# Mutating a nanobody against molybdenum cofactor guanylyltransferase

The nanobody covered a patch of helix, strand and loop on molybdenum cofactor guanylyltransferase from Oceanospirillum, where nonpolar side chains lay among arginines and histidines. All structures were predicted, and every binding outcome was inferred from them rather than measured.

Target sequence: MSKQLNTIRPSEVTAVILAGGQGQRMGGQDKGWVSFNGRPMIHHVLSQVSPQVNHVLINANRSQKEYQSLGCDVVEDIEQGYHGPLMGMLTGLVSAKTDWVLFVPCDIPLLPEDIVQKLAAAIVDHGADIAVVHDGERLQPVISLMHRSLLPSLQEWLAAGKRKIDRWYMQHRMVVVRFDGSSDDFINLNTLQDVQALEQRL

Starting nanobody: EVQLVESGGGLVQPGRSLTLSCAASGFEFELYPMGWYRQAPGKQRELVAAIVDRFTDYADSVKGRFTISRDNAKNSIYLQMNSLRPEDTALYYCAAGIFGLGGGFDYWGQGTQVTVSS

Computed backbone of the complex, before any changes:
């Protein structure tokens, strides 16, 4: 007997696009607004993610008005100072109104159209609280789907001065989900050279 | 069928070293969190070390003395145990599954005994 009927439906998922870290600048510009194939990077990420979820939040500490012009709610980090990606994730867990929260960075413009479906299926199949992407070569810790009930655990982790996302995941029921598609699906664009190189290959 | 087979336990003197091995089969080894637990007589089973992909974590009592490693080509994890103490005496279990450090793993080996005494 299955222990619960359960698919995780798009109506139960909020996506949080992480655009707020110090590593989110490129060439004097917020990474989300750097052009890739004629459109800002944030447009690529949003177009891939929006059809898969109920609601999208953008976590950003700069360019808030520009992000708001996309019609998305924009949330700043709850606490000032840097805690790596976990502070943006904490902010997302606090702000989301759905039970499940997807985290994605703003610098992966070629995200798969089925990322939520695959992560959600793995959660259900394994009874997990967290599904994390593996891109075929390595774990992508910032790209994950997790239950909002993890919020108190993340609060305690950060209050204890801990900052390692992988170690936090290892405190919980996590499953790793491998994506076997194009090697470019999870490519991060960290420099203008990275952007140009990928544009030339496409 | 998932199988986890530990080896490398034994009797050693305090201060010496020992390497435990765990051979895994029956699942996509590279994707699963794995770890080592131990259970001393009369005590609860406790996590010693865990590994997910390249990331590792350790119980405070073994940090700096024990190292977990993973060899995907051999579908194996290892526990290098240096500077062994009598309190490290325990039955050591290999574990694999979807749980992290805060919960139990789905699959367990039979265990291998480590005894540290002079």
């Amino acid at each position: 007997m299955s222990k619960q009927l359960n698919t995780i439906r798009p109506s139960e998922v909020t996506a949080v696009i992480l655009a707020g870290g110090q590593g989110q600048r490129m060439g004097g510009q917020d990474k989300g607004w750097v052009s890739f194939n004629g459109r800002p990077m944030i447009h690529h990420v949003l177009s891939q993610v929006s059809p898969q979820v109920n609601h999208v939040l953008i976590n950003a500490n700069r360019s808030q008005k520009e992000y708001q012009s996309l019609g998305c709610d924009v949330v700043e980090d709850i606490e000032q100072g840097y805690h790596g990606p976990l502070m943006g994730m904490l902010t997302g867990l606090v702000s989301a109104k759905t039970d499940w929260v997807l985290f994605v960075p703003c610098d992966i413009p070629l995200l798969p159209e089925d990322i939520v479906q695959k992560l959600a299926a793995a959660i259900v199949d394994h009874g997990a609280d967290i599904a994390v992407v593996h891109d075929g070569e390595r774990l992508q810790p910032v790209i994950s789907l997790m239950h909002r009930s993890l919020l108190p655990s993340l609060q305690e982790w950060l209050a204890a001065g801990k900052r390692k996302i992988d170690r936090w995941y290892m405190q919980h029921r996590m499953v790793v989900v491998r994506f076997d598609g194009s090697s470019d699906d999870f490519i991060n664009l960290n420099t203008l050279q990275d952007v140009q190189a990928l544009e030339q290959r496409l | 069928e998932v199988q986890l087979v530990e080896s490398g336990g034994g009797l050693v003197q305090p201060g010496r070293s020992l390497t435990l091995s765990c051979a895994a089969s029956g699942f996509e080894f590279e994707l699963y969190p794995m770890g080592w637990y131990r259970q001393a007589p009369g005590k609860q089973r406790e996590l010693v070390a865990a590994i997910v992909d390249r990331f590792t974590d350790y119980a405070d009592s073994v940090k700096g003395r024990f190292t977990i490693s993973r060899d995907n080509a051999k579908n194996s994890i290892y526990l290098q145990m240096n500077s062994l103490r009598p309190e490290d005496t325990a039955l050591y279990y290999c574990a694999a599954g979807i749980f992290g450090l805060g919960g139990g793993f789905d699959y367990w080996g039979q265990g291998t005994q480590v005894t540290v005494s002079s």

Numbering runs sequentially along each chain, without an antibody scheme. In the binder's CDR1 loop, Glu28 formed a salt bridge with target Arg178. In CDR2, Val52 rested against target Met170 and Met174, while Phe55 met target Leu139, Pro141 and Asp166. CDR3 made backbone hydrogen bonds with target Met170, His172 and Met174.

Each variant carried mutations in the nanobody and was compared with the baseline, the best design up to that point.

## Serine in place of Glu30, tryptophan in place of Phe99

This variant was a poorer predicted binder. Phe99 in CDR3 had rested on target Arg173, while Glu30 in CDR1 only grazed target Arg178. The larger ring may have fitted badly, but no reliable pose emerged to show this.

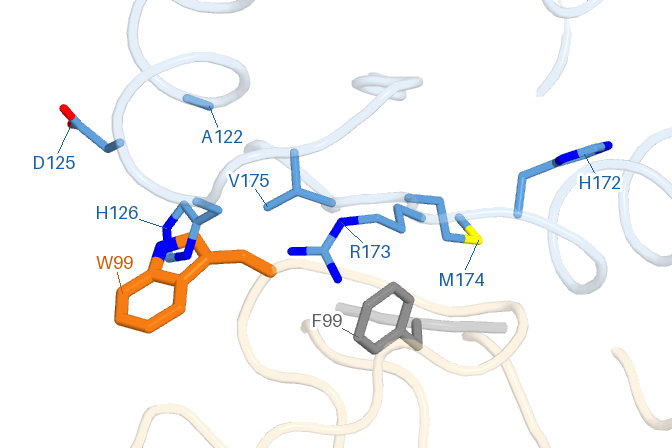
Tryptophan in place of Phe99, overlaid on the earlier pose near target His126 and Arg173, with the old side chain gray, the new one orange and target residues blue. These views use one predicted model apiece and draw its polar contacts as dashes; a bond that most other predictions lack is treated as absent in the text.

## Aspartate in place of Leu31, tyrosine in place of Phe55, glutamate in place of Asp57

The result was a poorer predicted binder, with uncertain placement. Leu31 had lain against target His134, Val176 and Arg178, and Asp57 had formed a salt bridge with target Arg167. A charge beside the valine or a longer acid could each have been costly.

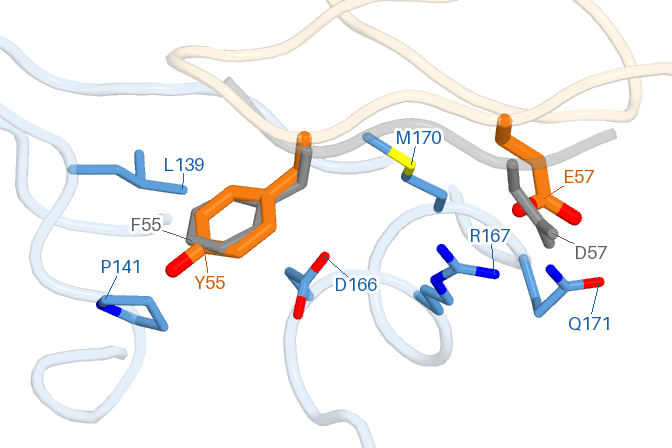
Tyrosine in place of Phe55 and glutamate in place of Asp57, with target Leu139, Pro141 and Arg167.

## Aspartate in place of Glu28, tyrosine in place of Asp57, threonine in place of Ile98

These mutations gave a poorer predicted binder and no dependable pose. They shortened one salt-bridging acid, removed another and shrank the side chain touching target His126 and Val175. Their effects could not be separated.

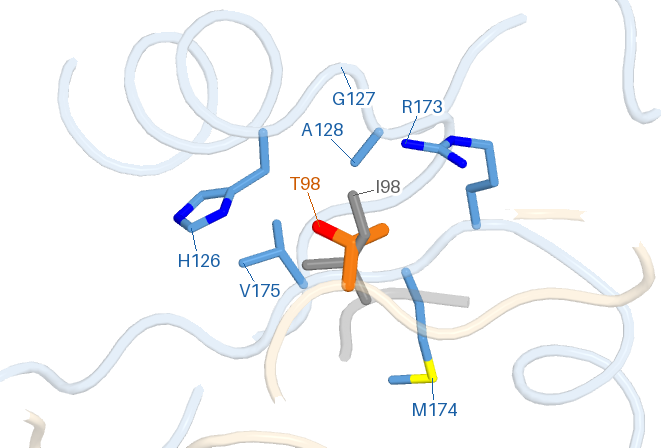
Threonine in place of Ile98, near target His126 and Val175.

## Phenylalanine in place of Thr56, tyrosine in place of Ile98

Predicted binding was about the same, so the baseline stayed. Phe56 found no lasting contact, and Tyr98 lay against target His172 and Arg173. Binder Asp106 gained a salt bridge to that arginine as Phe99 lost contact with it, perhaps an even trade.

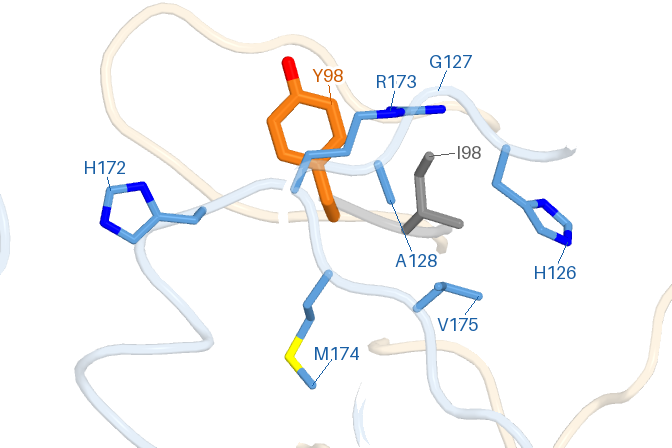
Tyrosine in place of Ile98, with target His126, His172 and Arg173.

## Tyrosine in place of Asp53, threonine in place of Ile98

This pair made a poorer predicted binder that could not be placed reliably. Asp53 had touched target Leu139 and hydrogen-bonded to its backbone. A bulky ring might have disrupted that fit, although trimming Ile98 could also have mattered.

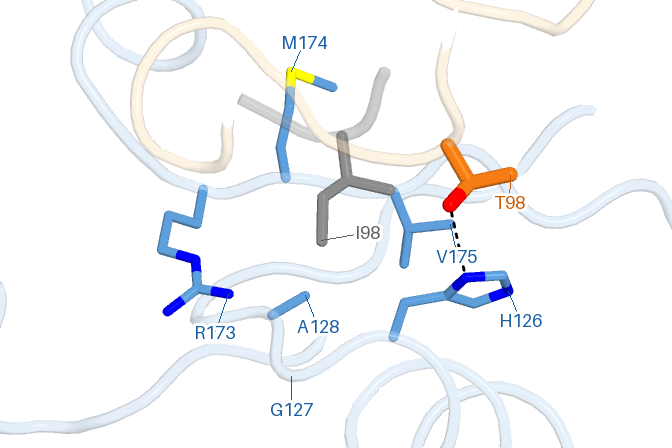
Threonine in place of Ile98, beside target His126, Met174 and Val175.

## Arginine in place of Tyr32, serine in place of Ala50, tryptophan in place of Asp57

The variant was a poorer predicted binder, lacking a trustworthy pose. Tyr32 and Ala50 had only brushed the target, whereas Asp57 had paired with target Arg167. All three variants altering Asp57 had fared worse, though none changed it alone.

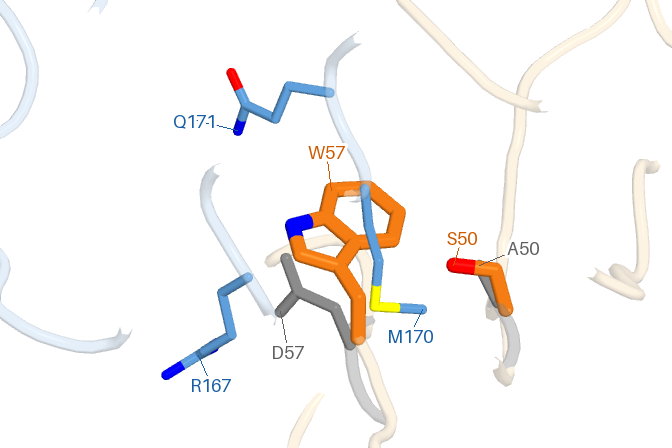
Tryptophan in place of Asp57 and serine in place of Ala50, near target Arg167, Met170 and Gln171.

## Valine in place of Pro33, tyrosine in place of Phe55

A far better predicted binder resulted and became the baseline. Tyr55 kept phenylalanine's partners and Val33 made no steady contact, so local contacts did not explain the gain.

Elsewhere, binder Asp57 reached target Met170, and Phe99 reached target His126 and Ala128, while Ile98 and Gly100 lost their original backbone bonds to the target. Removing the rigid proline from CDR1 may have let CDR3 settle differently.

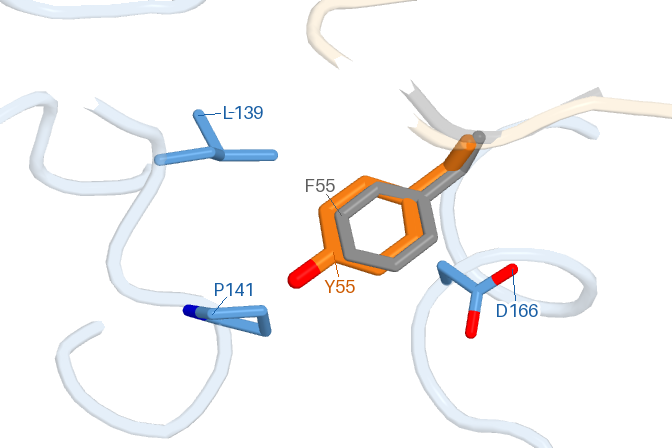
Tyrosine in place of Phe55, with target Leu139, Pro141 and Asp166.

## Threonine in place of Glu28, aspartate in place of Gly102

This was a far poorer predicted binder. Neutral Thr28 gave up the salt bridge to target Arg178, and Asp102 lost the backbone bond that glycine had made to target Met170. Packing against target Val175 and Val176 also diminished, suggesting a wider loosening.

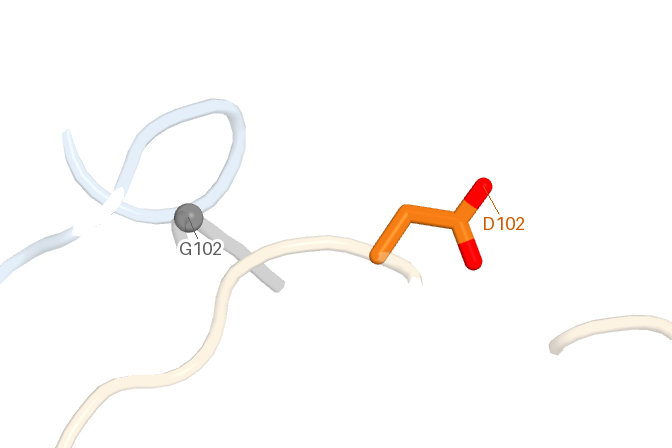
Aspartate in place of Gly102, with the old binder overlaid on the new pose and no target residue near enough to draw.

## Isoleucine in place of Glu30, leucine in place of Phe99

The pair yielded a better predicted binder and was carried forward. Ile30 packed against target Arg178, replacing a salt bridge that Glu30 had acquired. Leu99 kept contact with target His126, Ala128 and Arg173.

The backbones of binder Leu99, Leu101 and Gly102 now bonded to target Met174, Met170 and His172, respectively. The smaller side chain at 99 may have helped CDR3 align along this stretch.

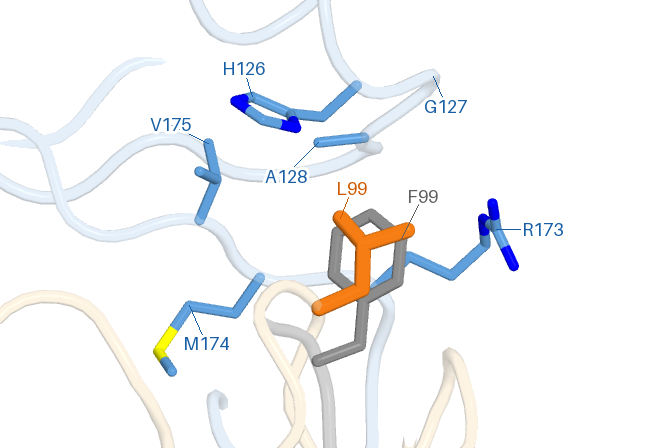
Leucine in place of Phe99, among target His126, Ala128, Arg173 and Met174.

## Glutamate in place of Ile30, phenylalanine in place of Tyr55, alanine in place of Gly102

Together these made a poorer predicted binder. Glu30 regained its salt bridge and Phe55 kept the same partners. Ala102 touched target His172 and Arg173 but lacked glycine's backbone bond, and binder Asp57 lost a hydrogen bond to target Gln171. Those losses plausibly outweighed the restored charge pair.

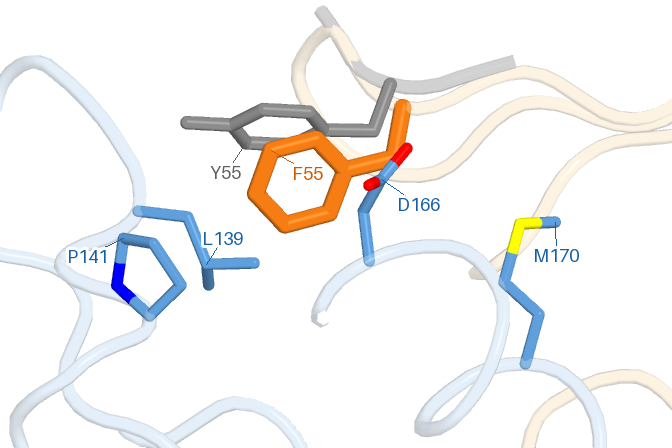
Phenylalanine in place of Tyr55, near target Leu139, Pro141 and Asp166.

## Arginine in place of Tyr55, glutamine in place of Leu99

The outcome was a far poorer predicted binder. Arg55 formed a salt bridge with target Asp166 but left Leu139 and Pro141. Gln99 bonded to the backbone of target His126 but lost Ala128, Arg173 and Met174. New polar bonds apparently could not replace nonpolar packing.

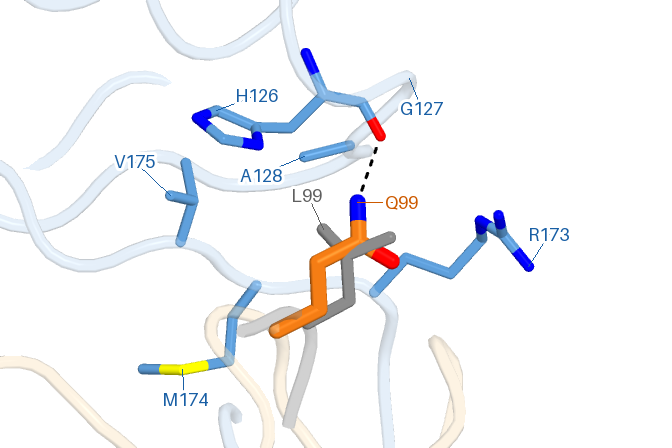
Glutamine in place of Leu99, with target His126, Ala128 and Met174.

## Glutamate in place of Leu31, tyrosine in place of Ile51

This variant was a far poorer predicted binder. Glu31 traded leucine's contact with target Val176 for packing and a hydrogen bond at Arg178. Tyr51 stayed peripheral, but its neighbour Val52 lost target Met174. Giving up two hydrophobic contacts offered a likely explanation.

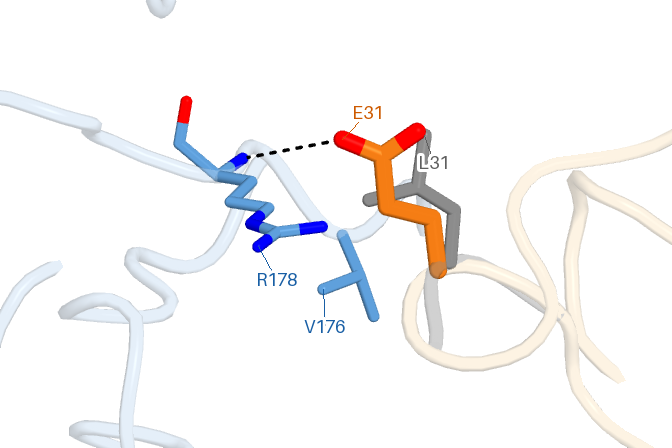
Glutamate in place of Leu31, beside target Val176 and Arg178.

## Phenylalanine in place of Tyr55, alanine in place of Leu101, aspartate in place of Gly102

A far poorer predicted binder came from this set. Phe55 retained the ring's contacts, which pointed toward CDR3 as the cause. There, Ala101 lost leucine's backbone bond and its packing against target Met170 and Gln171, while Asp102 let go of target His172.

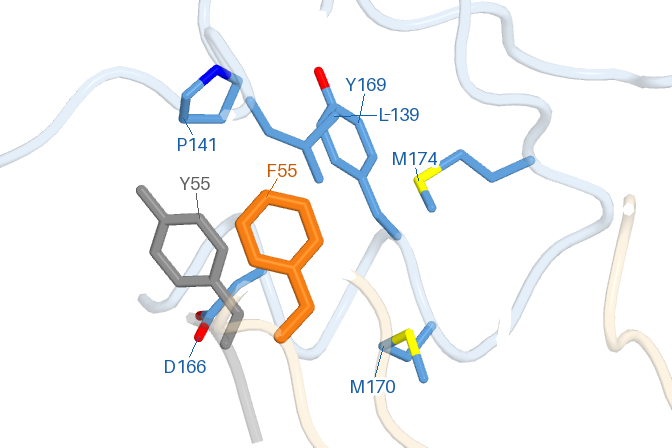
Phenylalanine in place of Tyr55, with target Leu139, Pro141, Asp166 and Met170.

## Histidine in place of Tyr55, aspartate in place of Ile98, serine in place of Gly102

These mutations produced a far poorer predicted binder. His55 hydrogen-bonded to target Asp166 but lost Pro141, Asp98 only skimmed the surface, and Ser102 lacked the backbone bond to target His172. All four variants replacing Gly102 had lost its bond, suggesting that the loop needed glycine's flexibility.

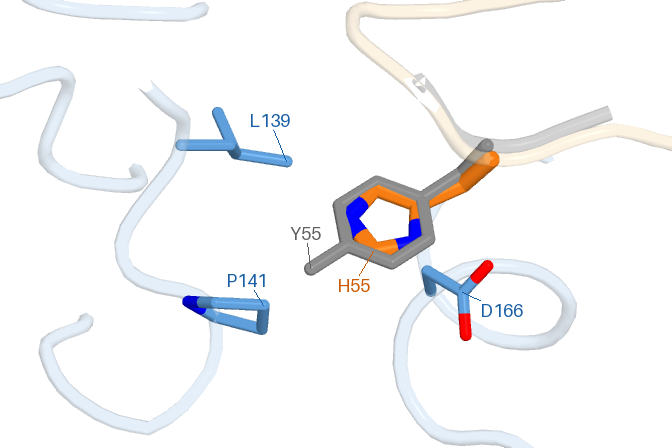
Histidine in place of Tyr55, near target Leu139, Pro141 and Asp166.

## Glutamine in place of Glu28, isoleucine in place of Gly100

The variant was a far poorer predicted binder, with no reliable pose. Glutamine removed the charge facing target Arg178. Gly100 had bonded to the backbone of target Met174, where a branched side chain may have been too crowded.

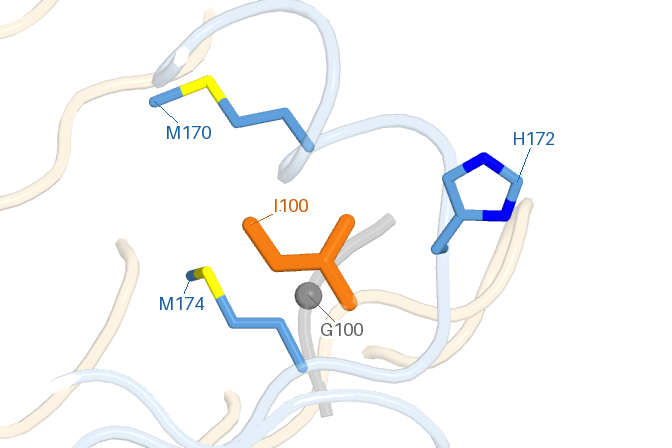
Isoleucine in place of Gly100, with target Met170, His172 and Met174.

## Phenylalanine in place of Tyr55, alanine in place of Thr56, arginine in place of Ile98

This combination was a better predicted binder and became the baseline. Arg98 still touched target His126, and its long side chain added a hydrogen bond to the backbone of target Val176. Phe55 kept its partners, while Ala56 remained marginal.

Binder Arg54 gained packing against target Arg138 and a bond to the backbone of target Leu139, although Leu99 lost target Arg173. The added bonds may have helped, but no single mutation could be credited.

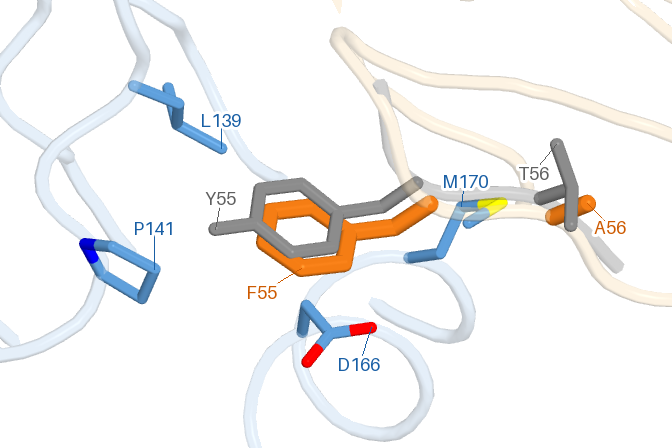
Phenylalanine in place of Tyr55 and alanine in place of Thr56, near target Leu139, Pro141, Asp166 and Met170.

## The final design and what the target favored

That last variant was the best overall, a far better predicted binder than the start, with a confidently modelled interface. It differed by Ile30, Val33, Ala56, Arg98 and Leu99.

Final nanobody: EVQLVESGGGLVQPGRSLTLSCAASGFEFILYVMGWYRQAPGKQRELVAAIVDRFADYADSVKGRFTISRDNAKNSIYLQMNSLRPEDTALYYCAAGRLGLGGGFDYWGQGTQVTVSS

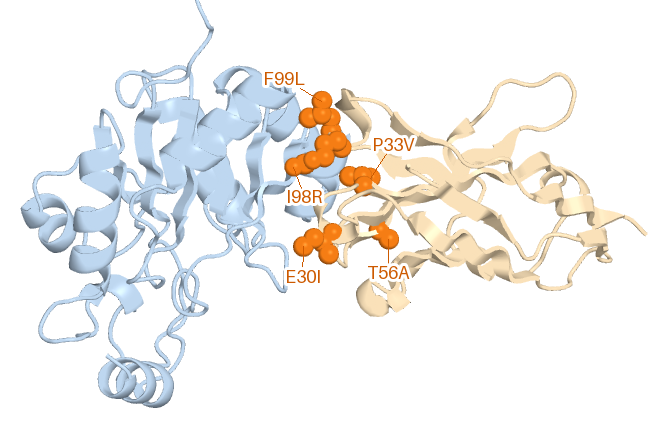
The final complex, with the target pale blue, the binder pale orange and side chains that differ from the start as orange spheres.

The predictions favored a CDR3 whose backbone paired with target Met170, His172 and Met174, using leucines at 99 and 101 and glycines at 100 and 102, with arginine alongside at 98. In CDR2, they favored phenylalanine or tyrosine at 55 over target Leu139 and Pro141, Val52 against the target's methionines, and hydrogen-bonding aspartates at 53 and 57. In CDR1, they favored Glu28 opposite target Arg178 and aliphatic residues at 30 and 31, while valine at 33 accompanied the large gain.

Because mutations always came in groups, these preferences remained inferences. The predictions argued against replacing Glu28 or either aspartate, adding side chains at 100 or 102, and trading hydrophobic packing at 31, 55 or 99 for polar bonds.